Researcher: A tyrosine projects from a helix of our target, the aspartate/glutamate leucyltransferase of unclassified Gammaproteobacteria, into a 64-residue minibinder.

The target is MTSDTRSSAIPNSLAFYASEPHQCNYLPDKQALTVFADPNVPMTTAIYSRIIEYGFRRSGEYVYIPKCPDCNSCISIRIPVQEFLPSRNQRRVIKKNSDLTVRRHPASFADEHYQLYQTYLRSRHSGGGMDNPTAKDYLKFLSSSWSATVFYEIRLGDQLIGVTVVDQLHTGLSAVYTFFDPSQEKRSPGSFAILWLIEESRRLDLNWLYLGYYIPNCQKMNYKDHYRPLEAFINGQWRKYSKNQAISP

The starting binder is EPVYELTWLSEDEVEAQVGDVSVTADIDHKAFIKFFNAALAIALFNPDKAREVMKKAMEEYERN

Modeller: The binder's first helix and a loop surround that tyrosine, Y54, while its first strand pairs with the target strand carrying F16. All structures and binding effects here are computed estimates, untested by experiment.

Researcher: Binder loop residue D12 forms a salt bridge with target R50. What does D12T do?

Modeller: Predicted affinity falls. Threonine hardly reaches R50, so the lost charge pairing probably matters.

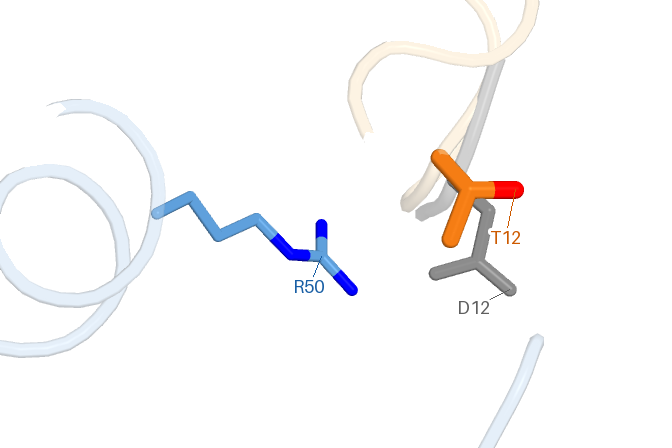
D12T beside target R50, with the old side chain gray, the new one orange and target residues blue. Throughout, dashed lines are the polar contacts of just the one model drawn; only those that persist from model to model count as bonds in the text.

Researcher: And I33A, where the first helix rests against target E53, Y54 and F233?

Modeller: Computed binding goes down sharply. The model cannot place this candidate reliably, leaving no contacts to explain why.

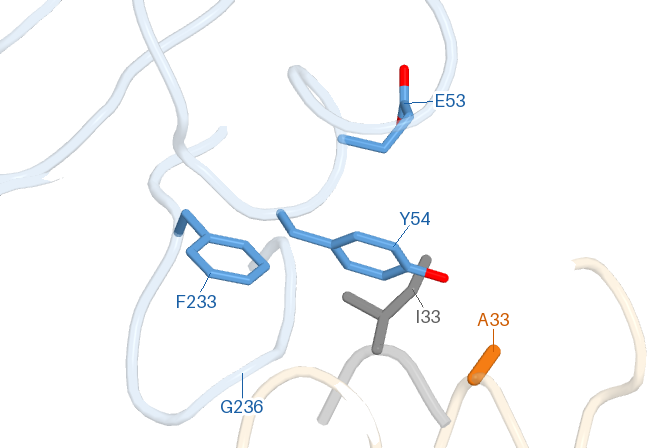
I33A with target E53, Y54 and F233.

Researcher: Loop residue I27 touches target Y54 and hydrogen-bonds to it through the backbone. What about I27R?

Modeller: It is far less likely to bind, by the model, and finds no dependable orientation. A long, charged side chain may fit poorly so near target R50.

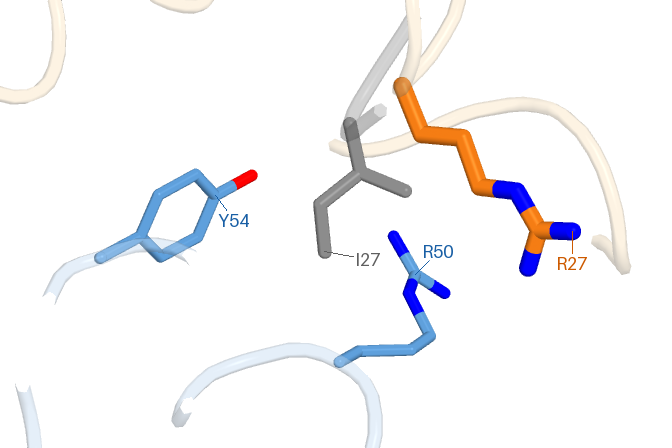
I27R with target R50 and Y54.

Researcher: Take E1M, D28E, I33P and K49R together. Besides I33's contacts, loop residue D28 pairs with target R50, E1 grazes target Y17, and K49 has no steady partner.

Modeller: This candidate is predicted to bind more weakly. E28 keeps the salt bridge, but P33 loses target E53, and binder E11 and I27 release R50 and Y54 respectively. No substitution can be blamed individually.

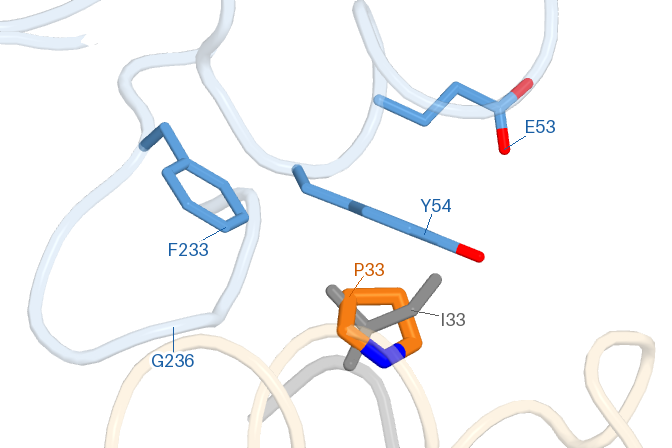
I33P with target E53, Y54 and F233.

Researcher: What of L44D? That first-helix leucine lies against target L33 and V35.

Modeller: Predicted affinity falls steeply, with no reliable complex. Burying a carboxylate against those hydrophobic residues is probably costly.

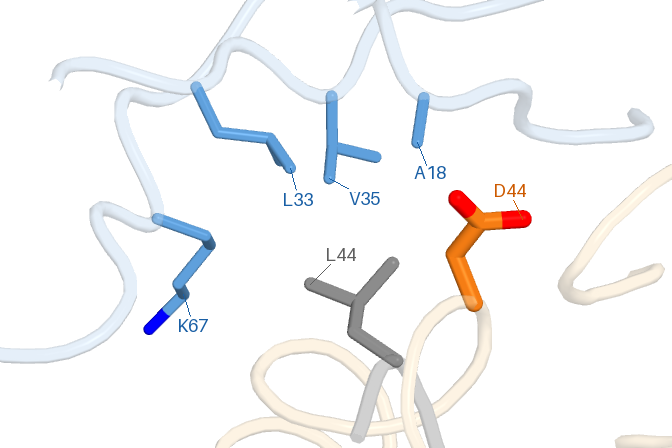
L44D with target L33, V35 and K67.

Researcher: Suppose I33P comes with V3I, E5R and E62K. On the strand, V3 contacts target F16 and Y17, and E5 contacts S13 and A15. Second-helix E62 has no lasting contact.

Modeller: Computed binding goes far down. The strand keeps its hydrogen bonds, but I3 shifts its packing to target V35, R5 leaves A15, and P33 retains only Y54. Thinner packing overall may be responsible.

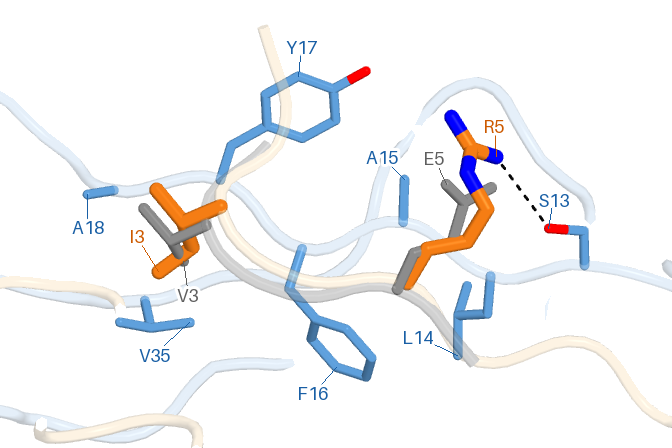
V3I and E5R with target S13, A15, F16, Y17 and V35.

Researcher: How about P2Y, E11Y, I27V and N37Q? In the loops, P2 touches target A15 and Y17, E11 touches R50, and I27 touches Y54. Helical N37 hydrogen-bonds to target K67 and Y54's backbone.

Modeller: By the model, binding is much less likely. No trustworthy arrangement emerges, so the effects cannot be separated.

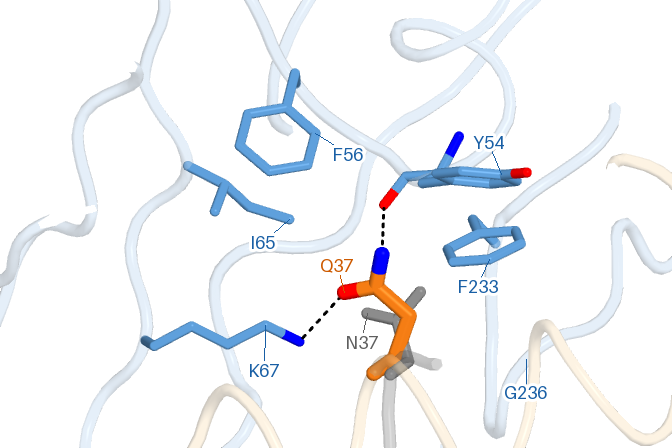
N37Q with target Y54, K67, F233 and G236.

Researcher: D28K reverses a loop charge paired with target R50. What follows?

Modeller: Predicted affinity falls. Lysine still touches R50, but like charges now sit together, presumably repelling, and binder E11 loses its hydrogen bond there.

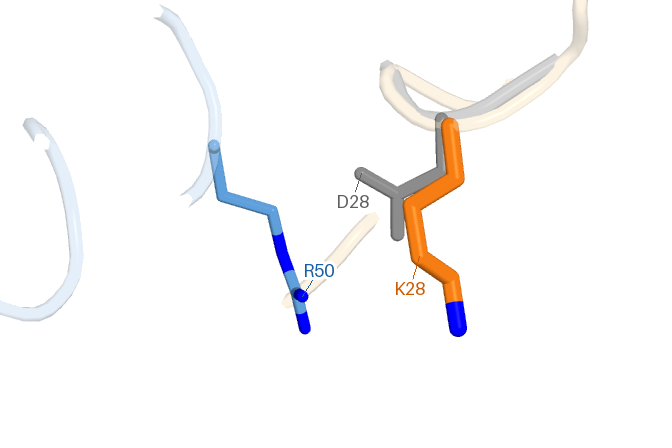
D28K with target R50.

Researcher: And F36R, replacing a first-helix ring that meets target Y54 and F56?

Modeller: Much weaker binding is predicted, without a credible placement. That aromatic patch likely suits a ring better than a charge.

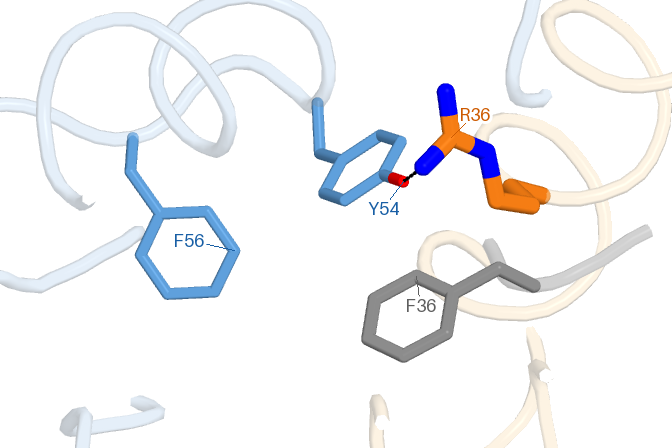
F36R with target Y54 and F56.

Researcher: Nearby, binder F32 also leans on target Y54. What does F32M do?

Modeller: Computed binding drops steeply, and the binder's position is uncertain. Methionine is hydrophobic too, so the ring's flat, rigid shape may matter.

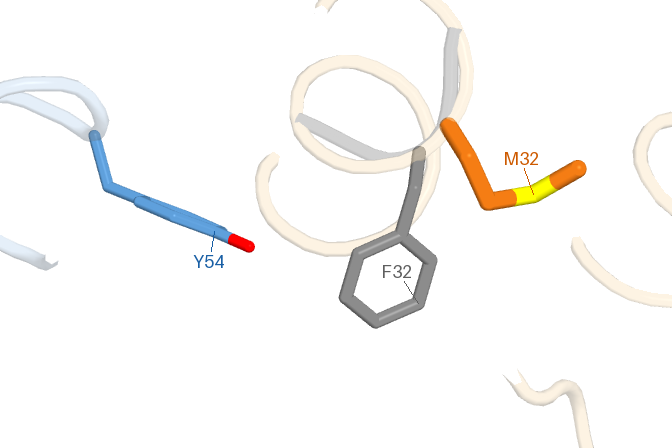
F32M, overlaid on the earlier design's pose, with target Y54.

Researcher: The starting design remains the incumbent. Consider E5R, D12T, A41D and N46Q. E5 contacts target S13 and A15, D12 pairs with R50, helical A41 grazes K67, and loop residue N46 has no steady partner.

Modeller: Predicted affinity rises, making this the incumbent. D41 forms a salt bridge with target K67, R5 keeps the S13 hydrogen bond, and T12 scarcely meets R50. The new bridge plausibly outweighs the lost one, though no candidate isolates it.

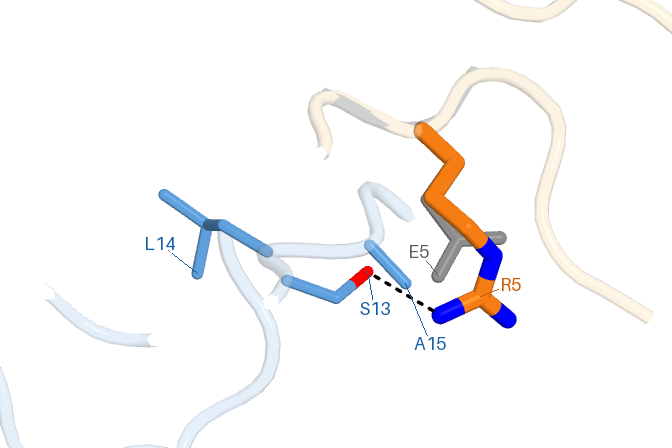
E5R with target S13, L14 and A15.

Researcher: What does I33A do in this background, where isoleucine still meets target E53, Y54 and F233?

Modeller: The candidate is predicted to bind more tightly and becomes the incumbent. Alanine retains Y54 and F233. Binder I27 gains packing against target R50, and K34 against G236, although some loop hydrogen bonds go. A smaller side chain may let the binder resettle, but given its earlier result, the benefit depends on the surrounding sequence.

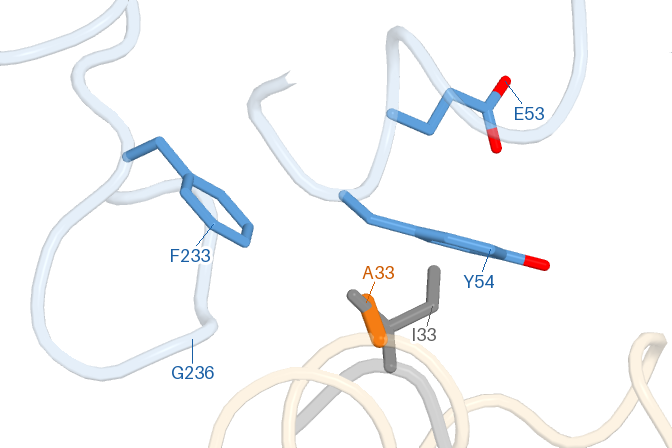
I33A with target E53, Y54, F233 and G236.

Researcher: Now E1K, Y4S, F32K and L40F. E1 grazes target Y17, strand residue Y4 lies against F16, and helical F32 and L40 cover Y54 and the V35 and K67 patch respectively.

Modeller: Predicted affinity falls a long way. K32 gains a salt bridge with target E53, and F40 reaches F16 and F56. However, binder S4 and F36 lose aromatic packing and D28 loses R50, perhaps costing more than the gains repay.

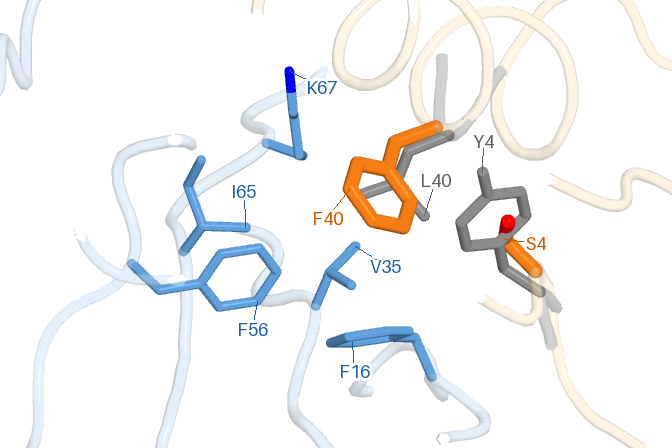
L40F and Y4S with target F16, V35, F56 and K67.

Researcher: What about N37R, at the helical asparagine bonded to target K67 and Y54's backbone?

Modeller: It is less likely to bind, by the model. Arginine preserves the backbone bond and reaches target I65, but trades the K67 hydrogen bond for probable charge repulsion.

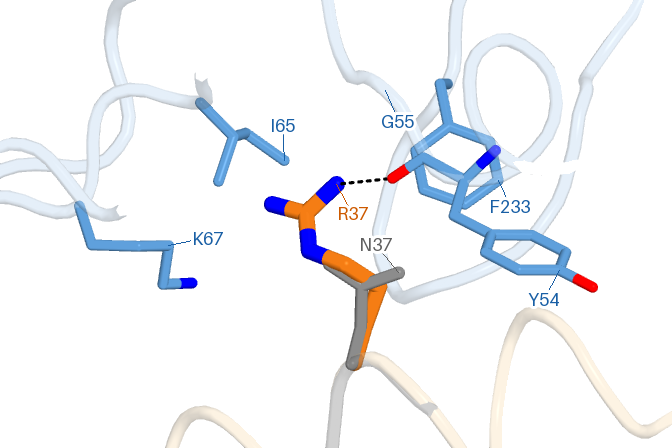
N37R with target Y54, I65, K67 and F233.

Researcher: And E1Q, where the binder's tip brushes target Y17?

Modeller: Computed binding is essentially unchanged, so the incumbent stays. Glutamine makes equally slight contact, suggesting that the negative charge contributes little.

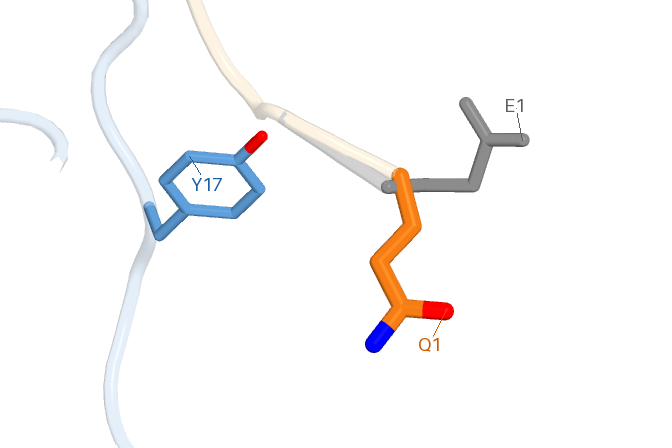
E1Q with target Y17.

Researcher: Consider V3T, L6A, L44Y and F45R. Strand residues V3 and L6 pair with target F16 and L14, and L6 also touches F16's ring. Helical L44 meets target L33, V35 and K67, and F45 meets P69.

Modeller: This one is predicted to bind far more weakly. Y44 and R45 add hydrogen bonds to the target backbone, but T3 loses its strand pairing, A6 leaves F16, and D28 loses its salt bridge. Those losses may dominate.

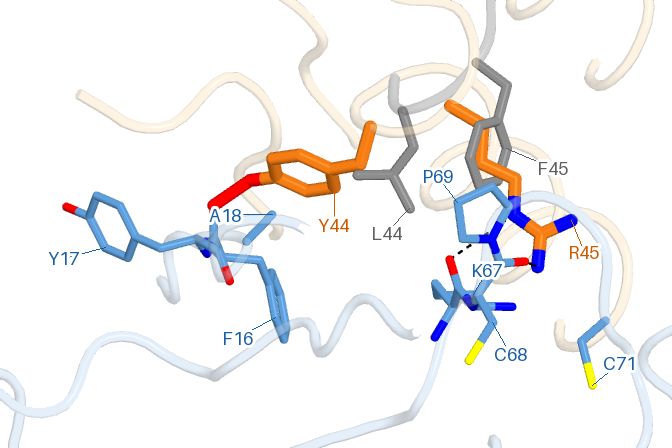
L44Y and F45R with target F16, Y17, K67, C68 and P69.

Researcher: Strand residue Y4 meets target F16 through both backbone and side chain. What does Y4R give?

Modeller: Predicted affinity falls sharply. Arginine keeps both interactions, so the contacts don't explain it, though an aromatic partner may suit F16 better.

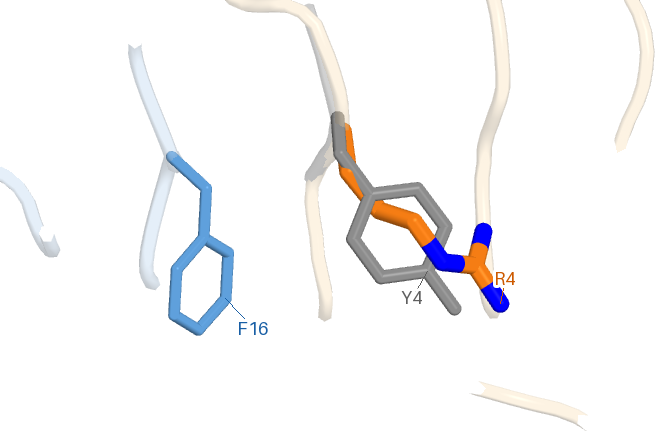
Y4R with target F16.

Researcher: And L6D? That strand leucine touches target F16, while its backbone bonds to S13 and L14.

Modeller: Computed binding goes down heavily. The hydrogen bonds survive, but its contact with F16 disappears, suggesting that strand pairing needs hydrophobic support.

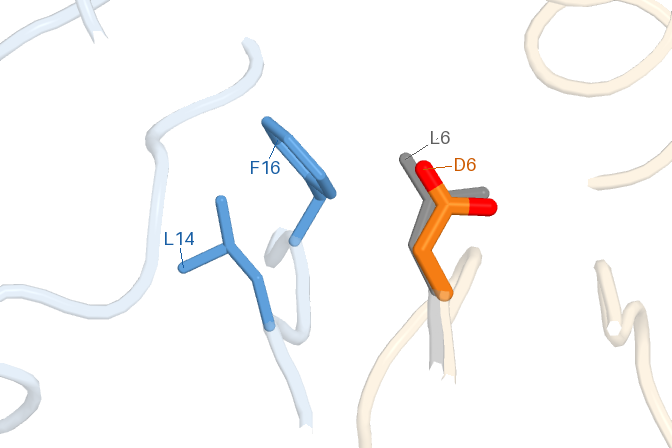
L6D with target L14 and F16.

Researcher: Which design comes out best overall?

Modeller: The incumbent carrying E5R, D12T, I33A, A41D and N46Q, predicted to bind far more tightly than the start, with a confidently modelled interface.

Its sequence is EPVYRLTWLSETEVEAQVGDVSVTADIDHKAFAKFFNAALDIALFQPDKAREVMKKAMEEYERN

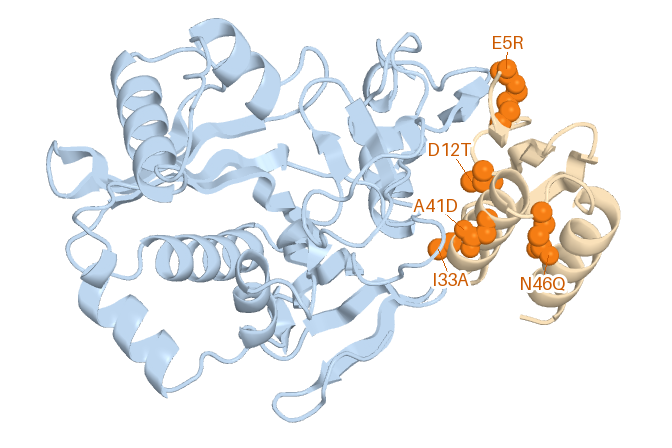
The whole final complex, with the target pale blue, the binder pale orange and side chains differing from the start as orange spheres.

Researcher: What does this target want from a binder?

Modeller: The predictions favor a strand paired along target N12 to F16, with aromatic Y4 and hydrophobic L6 against F16. On the binder's helix, they favor rings at F32 and F36 around target Y54, a nonpolar L44 against target L33 and V35, and a compact, neutral hydrogen-bonding residue at N37. Acidic D28 and D41 complement target R50 and K67, while alanine at binder position 33 helps only alongside the other retained substitutions.

They disfavor charges in the hydrophobic patches, positive side chains facing R50 or K67, and new contacts gained at the expense of strand pairing or aromatic packing.